Side-chain swaps in a minibinder against ribonuclease VapC

An arginine stands out at this site on ribonuclease VapC from Betaproteobacteria, offering both a positive charge and a long stem to pack against. The site also holds a tyrosine and several nonpolar side chains. All structures and binding effects here are computed rather than measured, and may be mistaken.

Target: MTAPASIAQSPLYLLDTNIVSHMMKDGLGRAAQRGYELAQTHPQARIVTSIIVQCELLLGLRKYPSARMQQAYAAQMARLLVLPFDTAAAEAYARLRATLERQGTPMGANDLLIAAQALAIGATVVSADAAFARVPGLQVSNWLA

Starting binder, 75 residues: SKEELKELAEEIVELYEEGKKTGDYEKFQEKLREFFKKVKNTAHPMVLMYLDNALDNPDSGITPEELRKLLKAAI

The predicted pose of the binder on its target:
Amino acid sequence: MTAPASIAQSPLYLLDTNIVSHMMKDGLGRAAQRGYELAQTHPQARIVTSIIVQCELLLGLRKYPSARMQQAYAAQMARLLVLPFDTAAAEAYARLRATLERQGTPMGANDLLIAAQALAIGATVVSADAAFARVPGLQVSNWLA
Amino acid sequence: SKEELKELAEEIVELYEEGKKTGDYEKFQEKLREFFKKVKNTAHPMVLMYLDNALDNPDSGITPEELRKLLKAAI
Repeated sequence: MTAPASIAQSPLYLLDTNIVSHMMKDGLGRAAQRGYELAQTHPQARIVTSIIVQCELLLGLRKYPSARMQQAYAAQMARLLVLPFDTAAAEAYARLRATLERQGTPMGANDLLIAAQALAIGATVVSADAAFARVPGLQVSNWLA
Repeated sequence: SKEELKELAEEIVELYEEGKKTGDYEKFQEKLREFFKKVKNTAHPMVLMYLDNALDNPDSGITPEELRKLLKAAI
């Protein structure tokens, strides 16, 4: 066998909280449809989420308990790989935060962590939050548009 | 096999059409669960998520053609 299979360069999409939350509320809705369509046209695409997103989802479940939303959350977590925040993400965070502070363009704390993680792993952030579009070098897709 | 899955997918679409006419989706859901078990370790996670939601919401308004495309994506 002379040609290696290359899976290391598969496109990587990191889902933000507003996308996962939308899929929890409507599993056949726009965000879920965009995810299915992406998988259809790019079957090697990897679609993941962040431990930071998981934190935000768990907080929402604690604040607004609902058996329905708990079940939807469990279904999402069963199928989405939740990436840990590692040293490479921490280094990307420091660089990104220093840049944004010099520019005077503040970003929400959790959004900053998510953006840094995406930069560190070369992922496209999937979010409806326009703030991500201002992050240098970050690719952003809005599945709710 | 892929041929077996394709045959099962067509059966599922037929059962879905029947369910839409009668309001009884039980046979559709039974066959879709069988299909899901066969593809759950190989299909793309986003496809599996959509399939799971279609199973849970059989009267959701998905057309038979949309369902056929979804099943083909899982194969």

Every swap is in the binder, and each candidate is built on the running best, initially the starting design.

1. Problem: What do M49A and Y50L in helix 3 do alongside the loop swap I62Y? Solution: The modelled interface deteriorates. Originally M49 meets target R79 and L80, Y50 spans target L28, A32, Q33 and Y36, and I62 touches L28. The candidate has no reliable pose, perhaps because the smaller helix residues cover less surface.

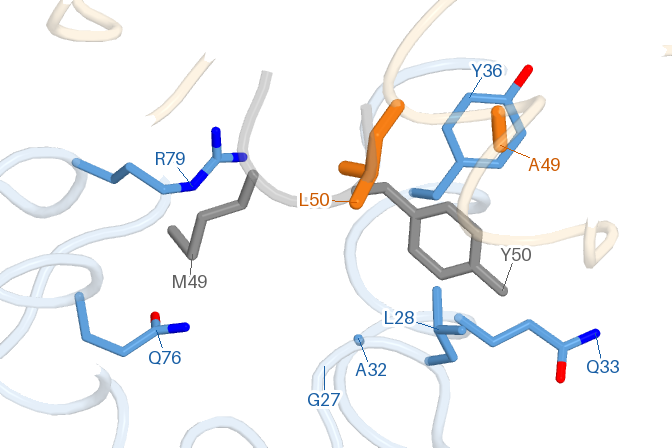
Y50L and M49A near target L28, Y36 and R79, with old side chains gray, new ones orange and target residues blue. In every panel, a dashed line is a polar contact in that particular model; only those that persist from model to model count as bonds in the text.

2. Problem: How do M49F, Y50K and the loop swap S60G fare? Solution: They are expected to reduce affinity. S60 only grazes target L28, so trading the broad Y50 ring for a charge is a likelier cause, though the new contacts are uncertain.

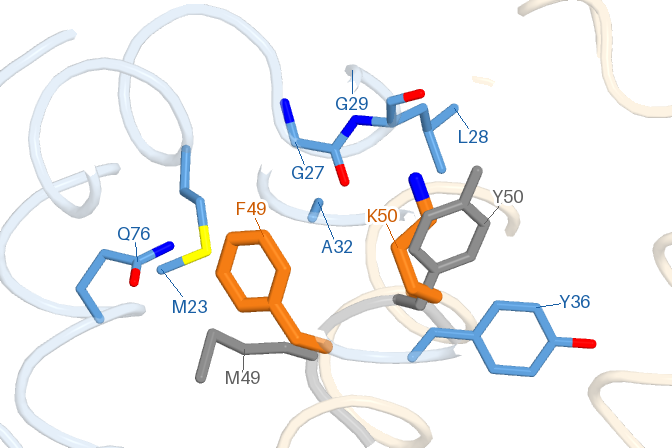
M49F and Y50K overlaid on the earlier pose, near target M23, L28 and Y36.

3. Problem: What if helix 3 takes two histidines, P45H and M49H? Solution: The pair is predicted to be deleterious. P45 hardly reaches target R79, whereas M49 lies against R79 and L80, where a polar ring may fit poorly. No dependable pose confirms this.

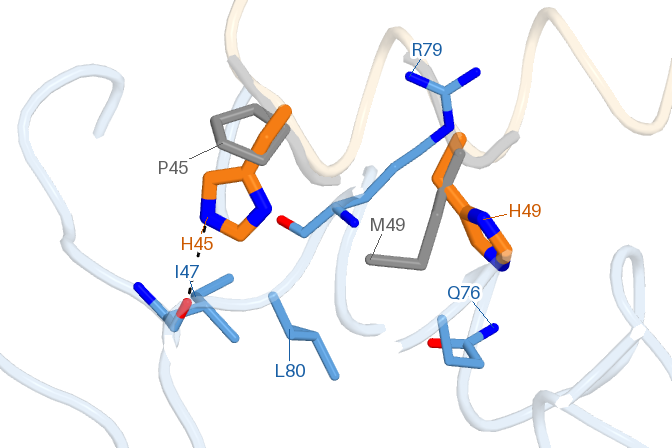
P45H and M49H beside target R79 and L80.

4. Problem: What follows from H44N in the loop before helix 3, with A54I in that helix? Solution: A weaker binder is expected. H44 rests on target A39 and I47 and hydrogen-bonds to the A45 backbone, while A54 skims target L28. Asparagine may be too small to replace the ring, but its placement is unresolved.

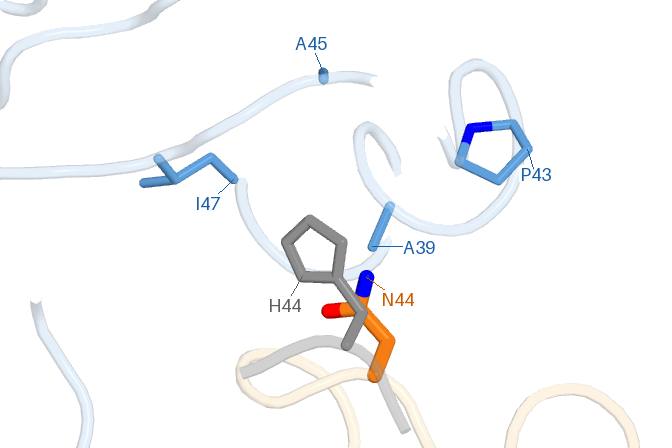
H44N among target A39, P43, A45 and I47.

5. Problem: How about D52T in helix 3 and L70K in helix 4? Solution: Predicted affinity falls. Threonine cannot keep the D52 salt bridge to target R79, and lysine brings charge where L70 covers target Y36. Either could explain why no clear binding mode emerges.

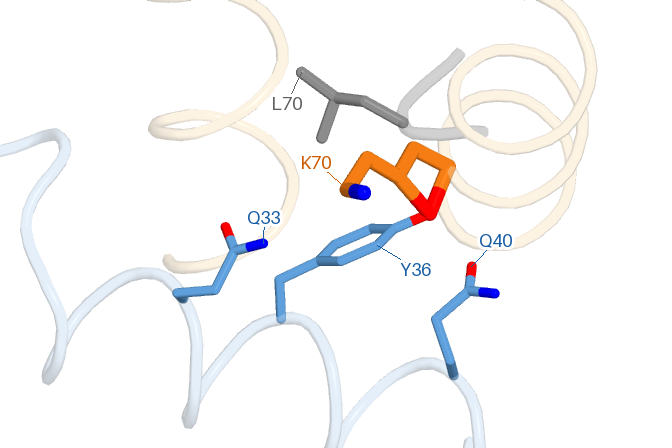
L70K near target Q33, Y36 and Q40.

6. Problem: What comes of H44L with K69F in helix 4? Solution: The modelled interface deteriorates, leaving the pose uncertain. K69 only brushes target Q40. The loss more plausibly lies with leucine, whose side chain cannot hydrogen-bond to the target A45 backbone.

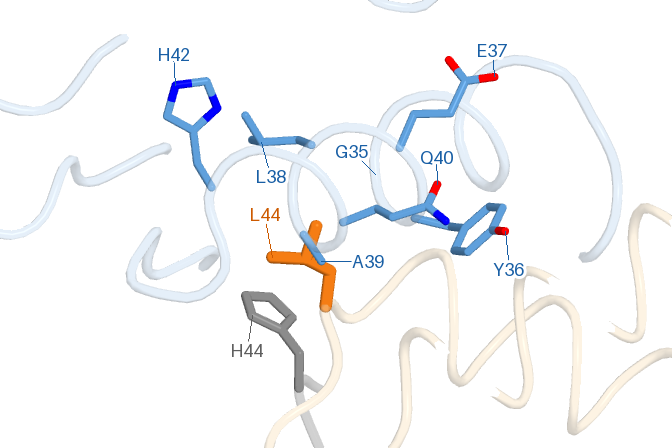
H44L overlaid on the earlier pose, near target Y36, A39 and Q40.

7. Problem: What is the effect of D52N and L70E? Solution: They are predicted to be deleterious, so the starting design remains the running best. The candidate cannot be placed reliably, but neutralizing the partner of target R79 and putting an acid against target Y36 are both plausible costs.

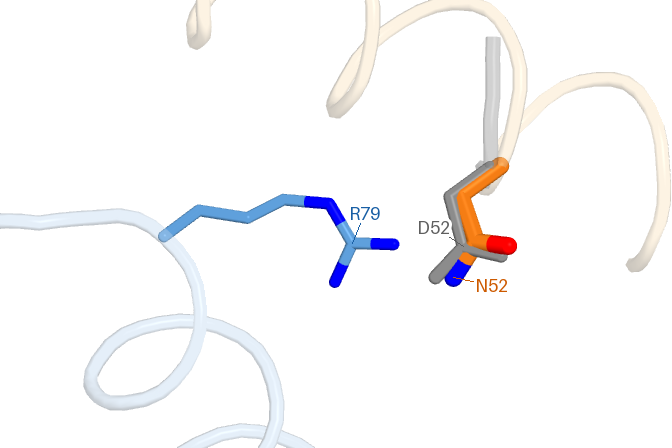
D52N overlaid on the earlier pose, beside target R79.

8. Problem: What happens with I12V in helix 1 and N53G in helix 3? Solution: The modelled interface improves greatly, making this the running best. Position 12 has no steady target contact. Glycine gives up the N53 hydrogen bond to the target G27 backbone and most packing on G27 and L28, and Y50 loses its bond to the L28 backbone. However, binder F36, H44 and M46 gain target R79, P43 and W143, respectively. Removing a side chain may let the binder settle better, although neither swap is tested alone.

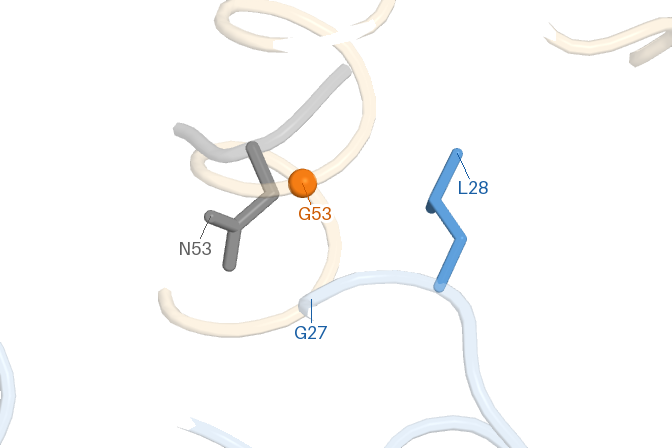
N53G beside target G27 and L28.

9. Problem: How does K40E in helix 2 combine with M49F? Solution: The pair is expected to enhance affinity and is carried forward. Phenylalanine meets the same target residues as methionine now does (M23, Q76, R79 and L80), and neither residue at 40 makes steady contact. The contacts do not explain the gain.

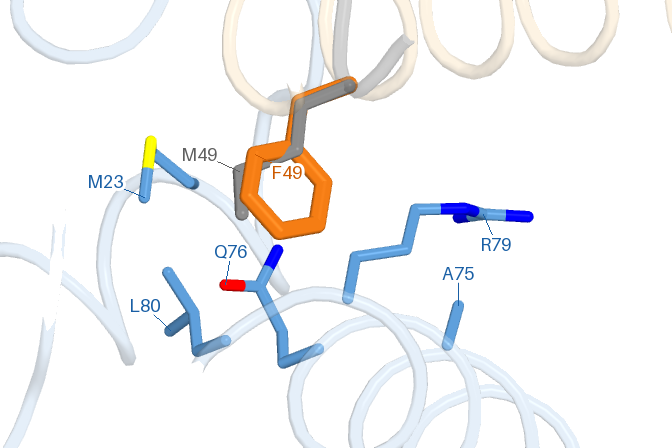
M49F among target M23, Q76, R79 and L80.

10. Problem: What about F36D in helix 2, with H44R and F49L? Solution: This is expected to be a much weaker binder. D36 trades packing on target R79 for a salt bridge, but R44 loses all the histidine's contacts and L49 loses target M23. New hydrogen bonds from binder T42 to the target backbone at P43 and Q44 apparently cannot compensate.

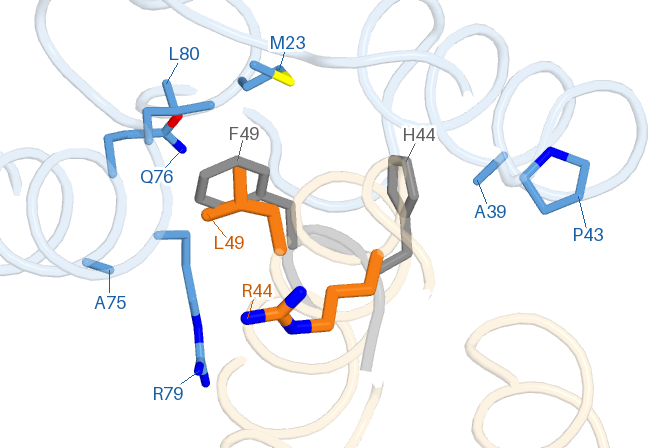
F49L and H44R near target M23, A39, P43 and R79.

11. Problem: Where do H44D, S60A and the helix 3 swap M46F lead? Solution: The modelled interface deteriorates sharply, with no trustworthy pose. M46 nestles among target M23, G35, I47 and W143, where a rigid ring may not fit. Aspartate probably suits the nonpolar neighbours of H44 poorly, while S60 has little contact to lose.

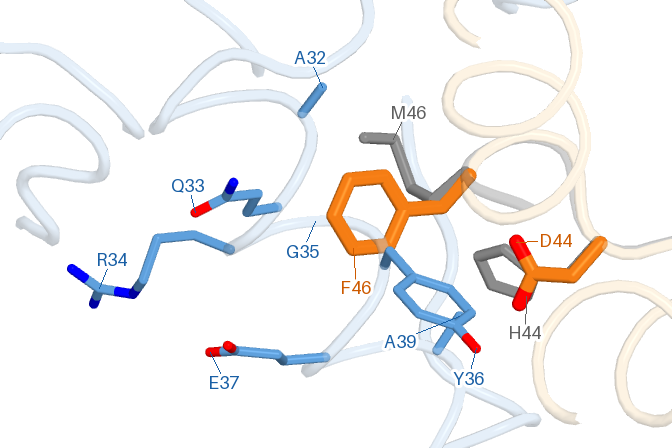
M46F and H44D overlaid on the earlier pose, near target G35, Y36 and A39.

12. Problem: How do F36I, L70A and V47I in helix 3 work out? Solution: They are predicted to be beneficial and join the running best. Binder I47 keeps target Y36 and also reaches A39, and A70 still touches Y36. The added reach may outweigh I36 drawing back from target R79 and Y50 losing target A32 and Q33, but no swap is isolated.

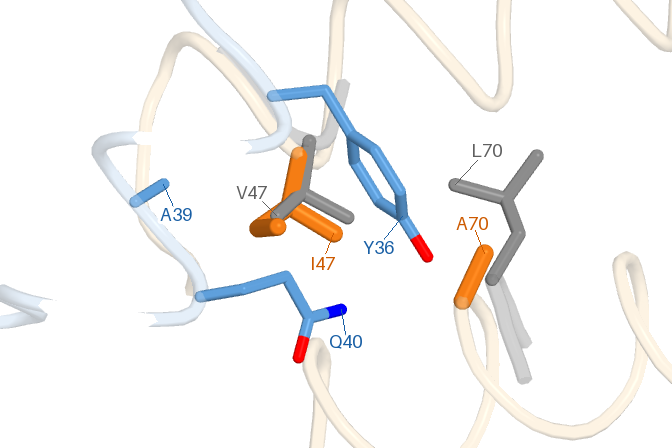
V47I and L70A near target Y36, A39 and Q40.

13. Problem: What results from M46I, F49N and Y50H? Solution: A large drop in affinity is expected. I46 exchanges target W143 for A39, N49 hydrogen-bonds to target Q76 but leaves L80, and H50 loses target L28. Binder H44 also sheds packing, suggesting that a new polar bond cannot repay so much nonpolar contact.

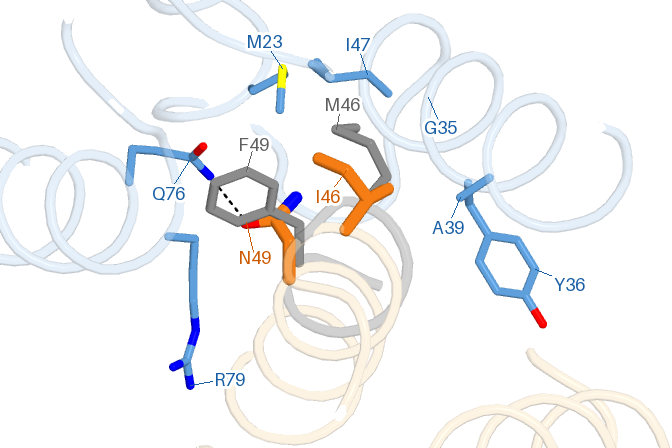
M46I and F49N near target G35, A39, I47, Q76 and R79.

14. Problem: What if F49M restores methionine, together with A54I? Solution: The modelled interface improves, and both swaps stay. In this comparison M49 gains target M23 and leaves Q76, while I54, like alanine, only skims target L28. Binder E40 now forms a salt bridge with target R79, and Y50 hydrogen-bonds to target Q33. These indirect gains may explain the result, despite binder I62 losing L28.

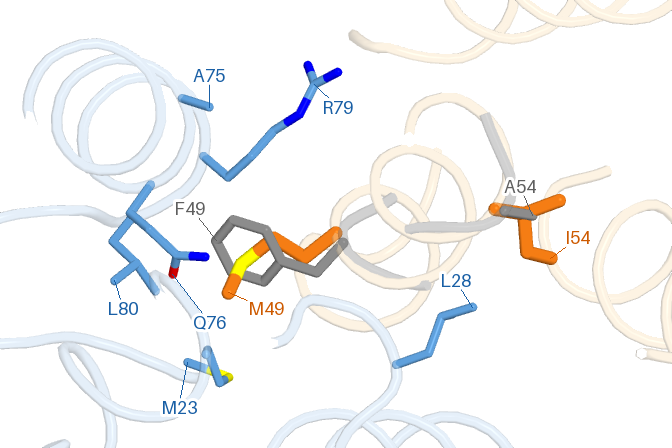
F49M and A54I near target M23, L28, R79 and L80.

15. Problem: How does the binder respond to Y50F and A70E? Solution: The pair is predicted to be strongly deleterious. F50 keeps the ring's packing but lacks the hydroxyl to bond with target Q33. E70 hydrogen-bonds to target Y36 in place of the A70 backbone. The missing hydroxyl, the added charge or both could be responsible.

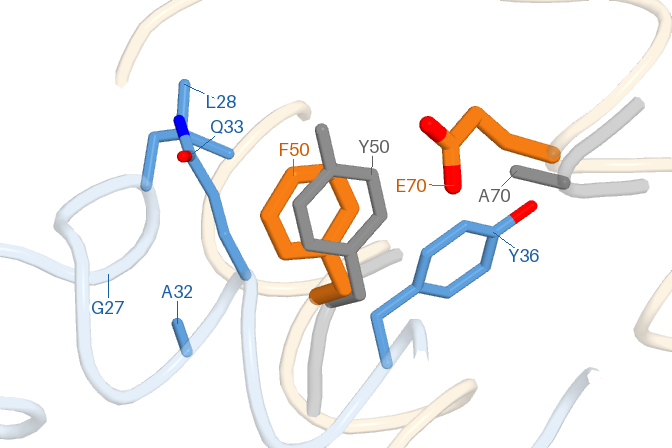
Y50F and A70E near target L28, Q33 and Y36.

16. Problem: What do E40I, Y50A and the helix 3 swap L48M bring? Solution: A far weaker binder is expected. M48 lies against target R79 as leucine does, but I40 forfeits the R79 salt bridge, and A50 loses target L28 and Q33. These losses probably outweigh new contacts from binder P45 to R79 and binder N57 to L28.

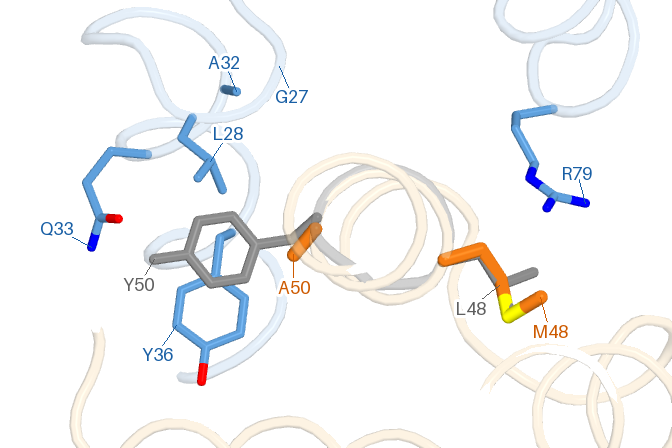
Y50A and L48M near target L28, Q33, Y36 and R79.

The best design overall is candidate 14, which carries I12V, F36I, K40E, V47I, N53G, A54I and L70A. It has a confidently modelled interface and is expected to be a much stronger binder than the start.

Final binder: SKEELKELAEEVVELYEEGKKTGDYEKFQEKLREFIKKVENTAHPMILMYLDGILDNPDSGITPEELRKALKAAI

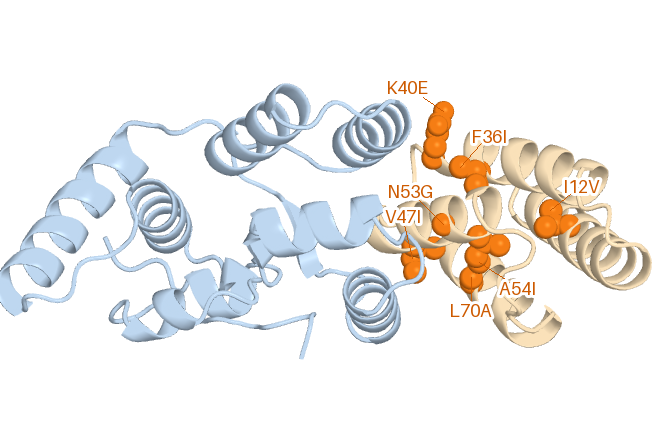
The final complex, with the target pale blue, the binder pale orange and side chains that differ from the start as orange spheres.

For this target, the predictions favor an interface carried by binder helix 3 and the loop before it. H44 combines ring packing with a hydrogen bond to the target A45 backbone, and flexible M46 fits among target M23, G35, I47 and W143. Position 49 suits a large nonpolar residue, methionine or phenylalanine, against target R79 and L80. Y50 supplies a ring for target L28 and Y36 and a hydroxyl for Q33. Acids at binder 40 and 52 pair with target R79, while L48 packs against it. Isoleucine at 47, glycine at 53 and alanine at 70 also belong to favored combinations.

Because the swaps always come in groups, individual effects remain inferences. With that caution, the predictions favor avoiding replacements for H44, M46, Y50 or D52, small or polar residues at 49, and charge at 70 beside target Y36.